Nanobody variants against HxsD

The target is HxsD, a His-Xaa-Ser system protein from Vibrionaceae.

Target sequence: MLIHQLEKSTFSESVVRHALYWMSPLTTWKLADEDIRWTVHFSSQDEDIILEFERLLNDYLLREKLSKKTSSYLEGISAAVLSSVEKKLSK

Starting nanobody, numbered sequentially rather than by an antibody scheme: DVQLVESGGGLVQPGGSLRLSCAASGRTFSINAMGWFRQAPGKEREFIGAIRLTLGYIYYALSEKGRFTISRDNSKNTLYLQMNSLRPEDTAVYYCAAGLPYRGLFQSSIGYWGQGTLVTVSS

Co-folded model of the target and the binder:
């Protein structure tokens, strides 16, 4: 059995849990929250589990980065639109 | 090519600690993983743990039971193995390895090995 450790500074809980969701068809798993790290135990010792988990972690890290960037733009646009609508309605 | 040089081996008493280093040099951009193995006299080479370099994802063989910790120097392509609570059974030659993308924990796709550093745990 392999023990997998992920630095919390790199991997948010959201990223780790999203990746683990897709691991469920492949293996059972257990997630532990340790001070500065996530610790994952997979029941499978197949190295393909490592490669697949890394692939999913990388994908969800990218998704999280893009979501933050897009959300920032949408928040700015939403604020500008709401401000413009408020000015028009108050007249 | 990549060259791996281990250091930090030596004689240590039971219960002691030791930190091994593995300095990677050469075309280090061409490797995506580094790891530690050991081989005791008369035994098969044994996997300890490894790091996937792109994301810093670390994994260990369970047999170490939390006594060994892998880390790296962000600026120098140096891999570390911190060994705590050492026992006579940990006496072995410790090897650093570096690999290209591959399948399997102990596959022949490991491209590079260091020379090894001897760790002796004895009174």
């Amino acid at each position: 059995m392999l023990i997998h450790q992920l630095e919390k500074s790199t991997f948010s809980e959201s990223v780790v849990r999203h990746a683990l969701y897709w691991m469920s068809p492949l293996t059972t798993w257990k997630l532990a929250d340790e001070d500065i790290r996530w610790t994952v135990h997979f029941s499978s010792q197949d190295e393909d589990i490592i490669l697949e988990f890394e692939r999913l972690l990388n994908d969800y890290l990218l998704r999280e980065k893009l979501s933050k960037k897009t959300s920032s733009y949408l928040e700015g646009i939403s604020a500008a639109v709401l401000s413009s609508v408020e000015k028009k309605l108050s007249k | 090519d990549v060259q791996l040089v281990e250091s930090g081996g030596g004689l240590v008493q039971p219960g002691g600690s030791l930190r091994l280093s593995c300095a990677a040099s050469g075309r280090t951009f061409s490797i995506n993983a580094m790891g530690w193995f050991r081989q005791a006299p008369g035994k098969e080479r044994e996997f300890i743990g490894a790091i996937r370099l792109t994301l810093g994802y670390i994994y260990y063989a369970l047999s170490e039971k939390g006594r060994f910790t892998i880390s790296r120097d962000n600026s120098k392509n140096t891999l570390y193995l911190q060994m705590n609570s050492l026992r006579p059974e940990d006496t072995a030659v410790y090897y650093c390895a570096a690999g290209l993308p591959y399948r399997g924990l102990f596959q022949s796709s490991i491209g590079y090995w260091g020379q090894g550093t001897l760790v002796t745990v004895s009174s």

Every structure here is a computed model, and every effect on binding is predicted from such models rather than measured.

Design 1. With the starting nanobody as our reference, we make R52K and Y57K in its CDR2 loop. R52 forms a salt bridge with target E54, while Y57 hydrogen-bonds to target H4 and lies against target L6, I50, F53 and E54. The design ranks far worse. Its placement on the target is uncertain, but lysine probably replaces neither arginine's forked hydrogen-bonding group nor tyrosine's broad ring.

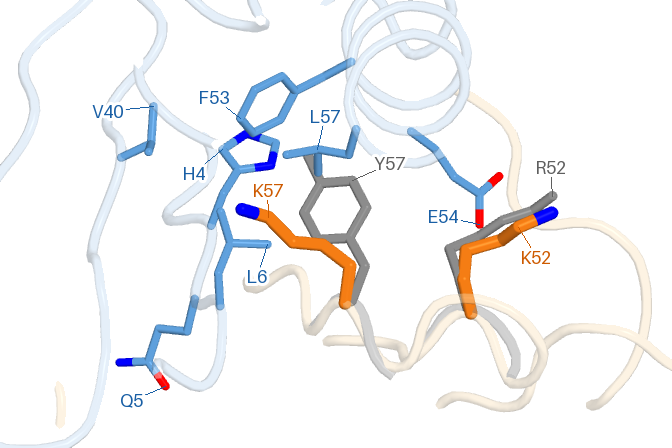
Y57K and R52K are laid onto the reference pose, with old side chains gray, new ones orange, and target residues including H4, F53 and E54 blue. Throughout, dashed lines are the polar contacts of just the one model drawn; the text follows the consensus of the predictions, so the two can differ.

Design 2. Next we pair R52H, at the salt bridge, with L105I in CDR3, where the leucine rests against target E47. The result is a large predicted loss. The new contacts cannot be read reliably. Histidine is shorter than arginine and mostly neutral, so it may fail to pair with target E54.

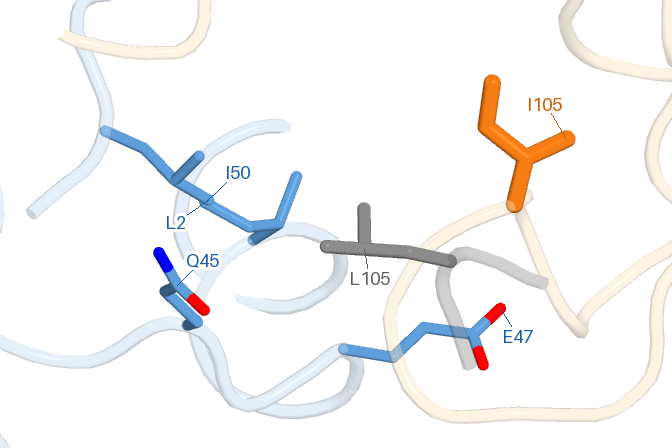
L105I is shown with target L2, Q45, E47 and I50.

Design 3. Y57R replaces the ring lying between the target's strand and helix, and G104R replaces a glycine that grazes target E47. Predicted binding is much weaker, and the model settles on no clear arrangement. Positive charges near target glutamates look attractive, but they may not make up for lost aromatic packing.

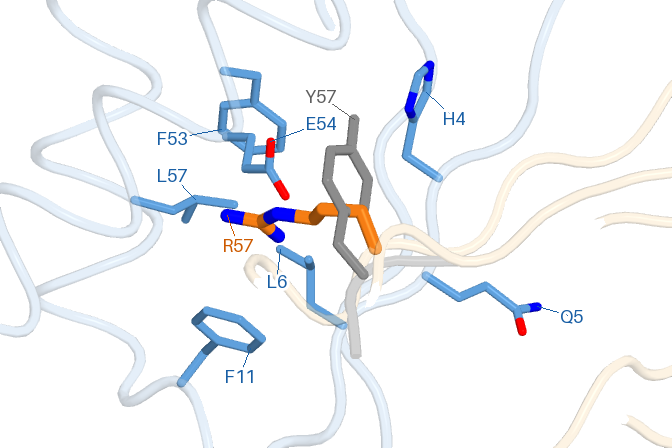
Y57R is overlaid on the reference pose near target H4, L6, F53 and E54.

Design 4. Here the mutations are I58H and L105T. The backbone of I58 hydrogen-bonds to that of target Q5, and L105 contacts target E47. This design ranks worse, with no dependable geometry to inspect. Histidine could in principle keep the backbone bond, so the cost may lie in making either side chain more polar.

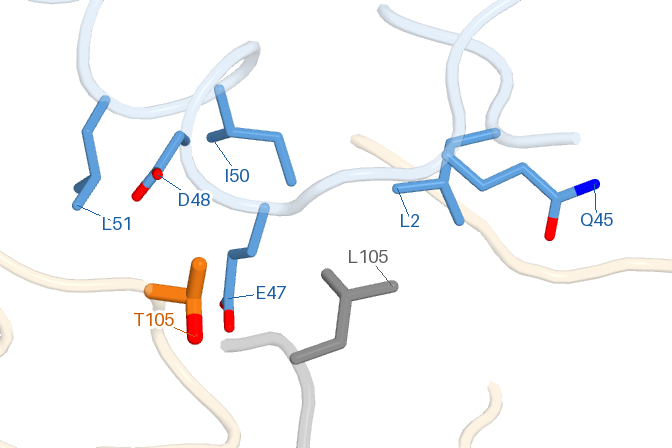
L105T is placed on the reference pose beside target E47, I50 and L51.

Design 5. R52A trims the partner of target E54 to a methyl group, and R103Y changes a residue that only brushes target L51. We get a large predicted loss. The binding mode is unresolved. Alanine cannot make a salt bridge, which is the likelier cause, although both mutations remove a positive charge.

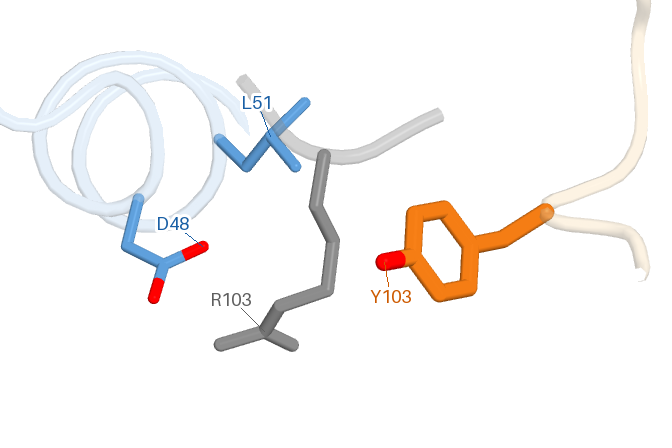
R103Y appears on the reference pose with target D48 and L51.

Design 6. Now take L55V and Y59D. L55 touches target F11, N58 and L61, while Y59 leans on target H4 and I50 and hydrogen-bonds to target E47. The pair ranks far worse and cannot be placed with confidence. Valine may have too little reach, and aspartate would put a negative charge near the target's glutamate.

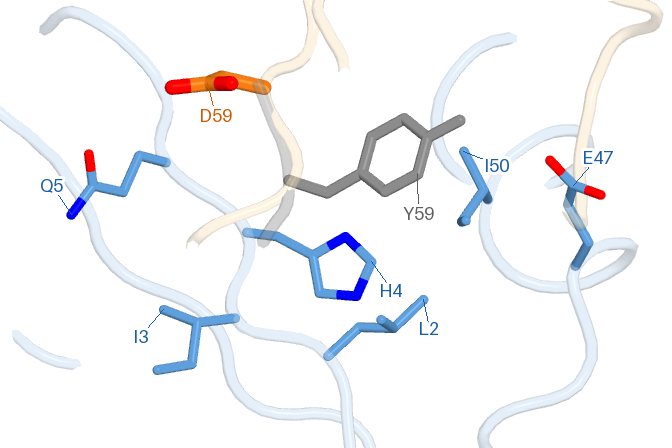
Y59D is superimposed on the reference pose near target H4, E47 and I50.

Design 7. Y57R returns, this time with I58N, changing the ring against target H4 and F53 and the neighbor that pairs with target Q5. Predicted binding is weaker. No trustworthy contacts emerge, but arginine at binder position 57 now loses with different partners, which suggests that the ring matters.

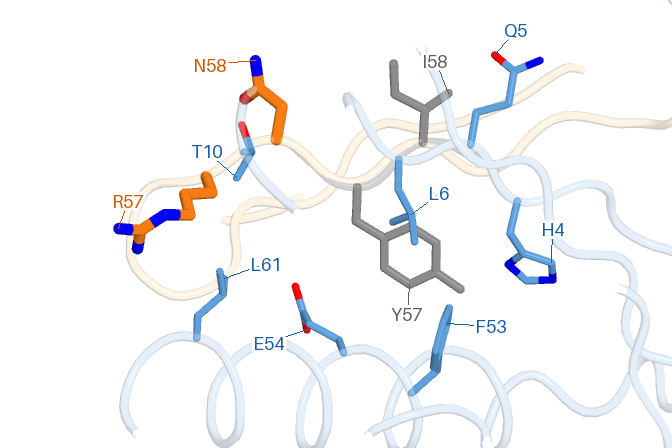
Y57R and I58N are laid onto the reference pose by target H4, Q5, F53 and E54.

Design 8. R52T shortens the residue facing target E54, and Y57F removes the hydroxyl from the tyrosine that hydrogen-bonds to target H4. The predicted loss is large, and the pose is uncertain. The ring survives, so giving up the salt bridge and the hydroxyl together is a plausible explanation.

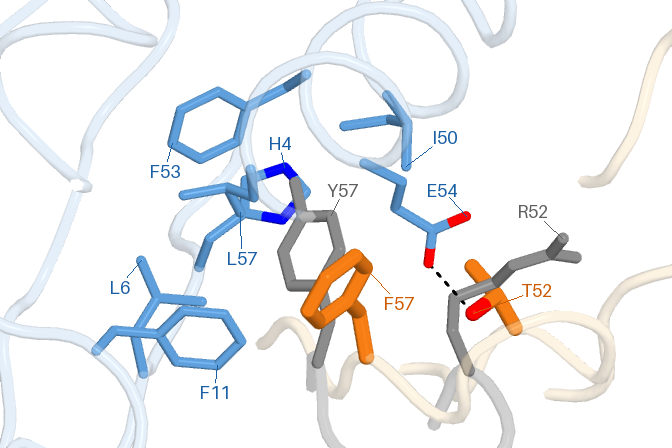
Y57F and R52T are shown among target H4, I50, F53 and E54.

Design 9. We combine L55F, Y57K and L105I. The original residues meet the target around F11, H4 and E47, respectively. The combination ranks far worse. Without a reliable structure, we can suspect the lysine, whose charge would enter a largely nonpolar patch, but crowding by the phenylalanine is also possible.

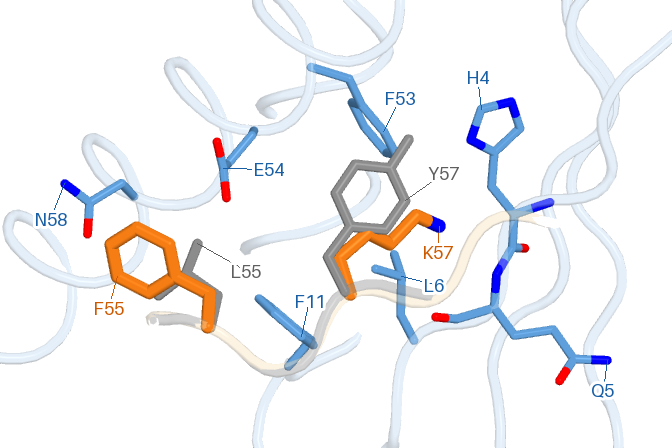
Y57K and L55F are overlaid on the reference pose near target H4, F11, F53 and N58.

Design 10. Y57T puts a small side chain where tyrosine spans target L6, I50 and F53, and Y102L changes a CDR3 residue with no lasting target contact. The outcome is a predicted loss. The interface is poorly defined, though threonine is probably too short to cover the same surface.

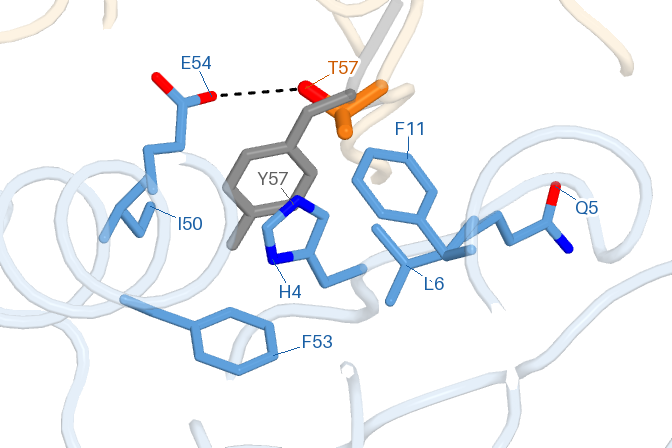
Y57T is shown with target H4, L6, I50 and F53.

Design 11. This design carries R52W, G104Y and F106T. R52 pairs with target E54, whereas G104 and F106 only skim target E47. It ranks worse, and its contacts remain unclear. Tryptophan offers bulk without charge, which may suit the glutamate poorly, and the other mutations could reshape CDR3.

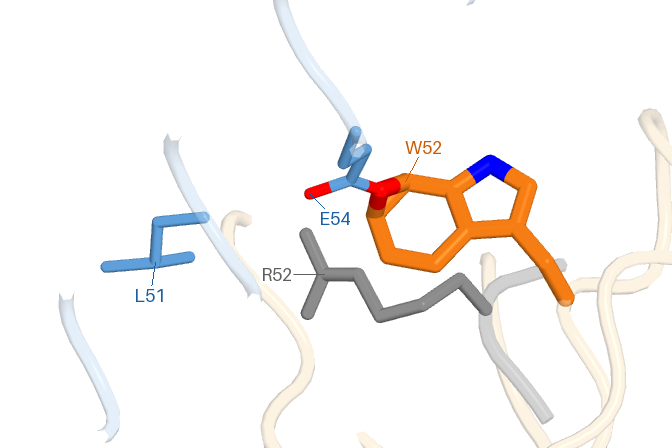
R52W is shown beside target L51 and E54.

Design 12. Y57F now comes with Y102P and L105T. Y57 hydrogen-bonds to target H4, Y102 has no regular partner, and L105 lies against target E47. Predicted binding is weaker, again without a well-defined complex. The missing hydroxyl, a loop constrained by proline or reduced packing could each contribute.

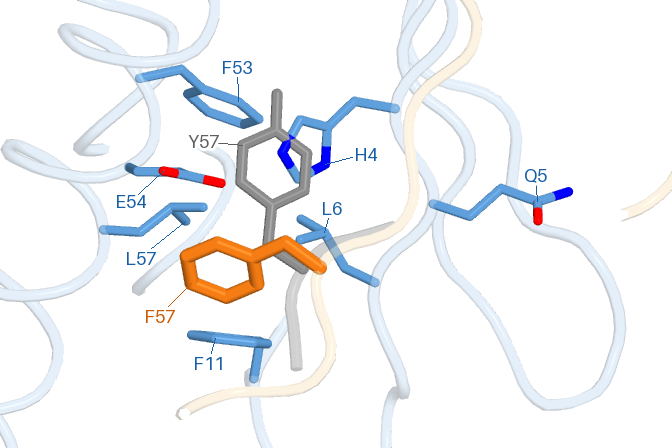
Y57F appears among target H4, L6, F53 and L57.

Design 13. Still working from the starting nanobody, we make G56Y, I58F and Y102L. Neither G56 nor Y102 consistently touches the target, and I58 makes its backbone bond to target Q5. This brings a predicted gain, and the design becomes the reference. Y56 now meets target E7, and F58 keeps the backbone bond while lying against target Q5, E7 and R37. L102 finds no steady partner. Elsewhere, binder Y60 hydrogen-bonds to target R37, binder K65 reaches target I3, and binder F106 contacts target E47, which loses its bond to binder Y59 and its packing with binder L105. Wider coverage of the target's strand may explain the gain, but no single mutation can take the credit.

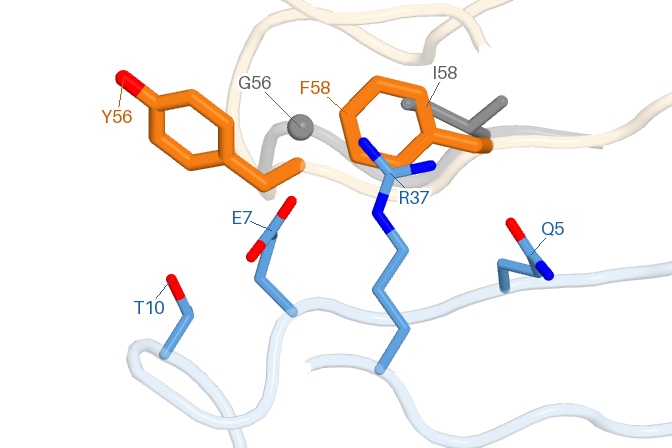
I58F and G56Y are shown with target Q5, E7, T10 and R37.

Design 14. On this reference we try Y57S and S108K. Y57 has its earlier contacts and also reaches target L57, while S108 lightly touches target E47. Predicted binding is much weaker, and no convincing pose results. Serine would probably leave a gap between the target's strand and helix, though the lysine may add a cost of its own.

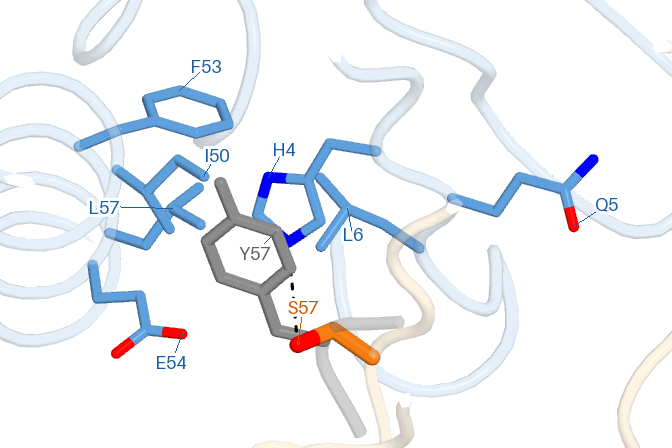
Y57S is shown among target H4, L6, I50, F53 and L57.

Design 15. T54S removes a methyl group from a residue in glancing contact with target E54, and L102Y restores tyrosine where leucine has no steady contact. The design ranks better, so both mutations carry forward into the reference. S54 hydrogen-bonds to target E54 and Y102 brushes target L51, while binder L55 loses its contact with target E54. The smaller serine may aim its hydroxyl at the glutamate more easily, although the tyrosine could also help.

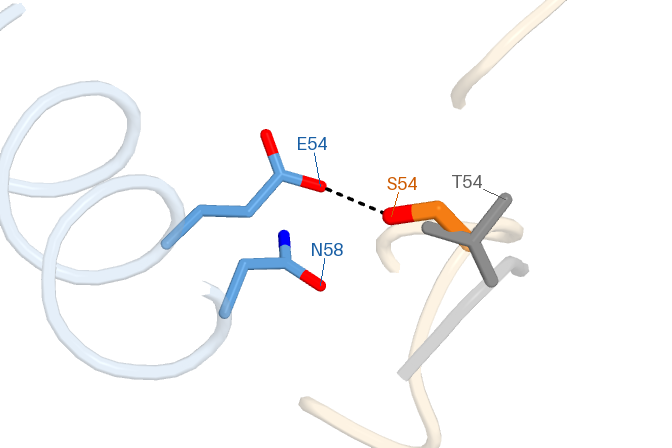
T54S is shown next to target E54 and N58.

Design 16. R52Q and S54G both alter partners of target E54. R52 supplies the salt bridge and also touches target I50, and S54 supplies a hydrogen bond. A large predicted loss follows. We cannot locate the new residues reliably, but glutamine has no charge and glycine no hydroxyl, so the glutamate is probably left poorly satisfied.

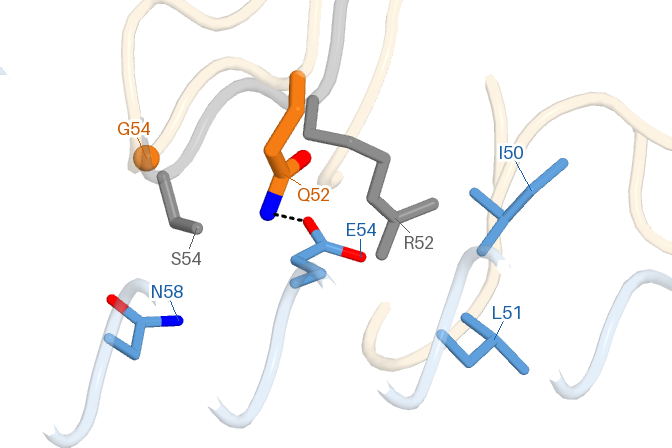
R52Q and S54G appear with target I50, L51, E54 and N58.

Design 17. F58I restores isoleucine where the ring contacts target Q5, E7 and R37, and G111D adds an acid at a CDR3 position with no persistent target contact. Predicted binding is stronger, making this the reference. I58 keeps only the backbone bond to target Q5, and D111 gains no steady contact. Binder N32 now hydrogen-bonds to target E54, and binder L55 touches that glutamate again. Binder Y60 trades its bond to target R37 for packing against target Q5, and binder K65 leaves target I3. The direct contacts do not explain the gain, which may come from a small shift in how the nanobody sits.

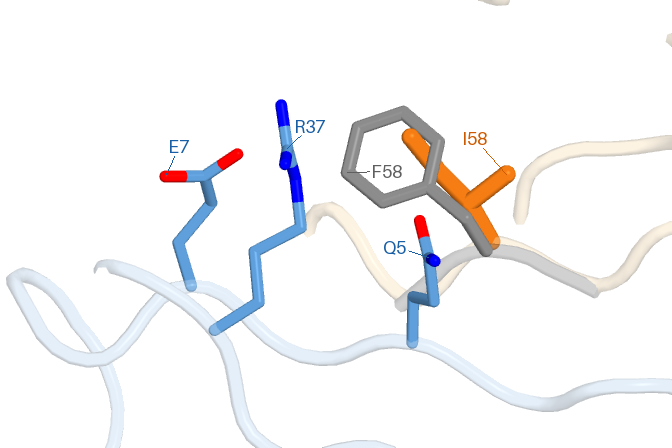
F58I is shown with target Q5, E7 and R37.

Design 17 is the best of the series and ranks far better than the start, from which it differs by T54S, G56Y and G111D.

Final sequence: DVQLVESGGGLVQPGGSLRLSCAASGRTFSINAMGWFRQAPGKEREFIGAIRLSLYYIYYALSEKGRFTISRDNSKNTLYLQMNSLRPEDTAVYYCAAGLPYRGLFQSSIDYWGQGTLVTVSS

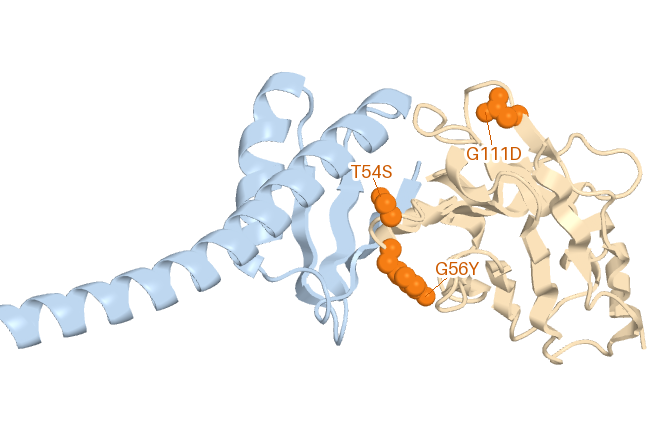
The final complex has the target in pale blue and the binder in pale orange, with side chains that differ from the start as orange spheres.

So what does this target want from a binder? The predictions favor backbone pairing along its N-terminal segment, with binder I58, Y60 and L62 bonded to target Q5, I3 and M1, respectively. Next to that pairing they favor aromatic and nonpolar side chains. Binder Y57 spans the target's strand and helix and hydrogen-bonds to target H4, binder Y59 covers target H4 and I50, and binder L55 reaches target F11.

For the target's helix, the predictions favor a positive charge and hydrogen-bond donors. Target E54 is met by arginine at binder position 52, supported by serine at 54 and asparagine at 32. In the final model, target E47 takes hydrogen bonds from binder G104, Q107 and S108, largely through their backbones, while binder F47 and F106 cover target L2. Binder Y56 and D111 belong to the best design, but their individual value is untested.

The changes to avoid are replacing binder R52 or Y57, and probably placing an acid at binder position 59. Every design that changes R52 or Y57 ranks worse, even with a close relative such as lysine for arginine or phenylalanine for tyrosine. Those mutations always come with others, so the case for keeping both residues rests on the repeated pattern and on their modelled contacts.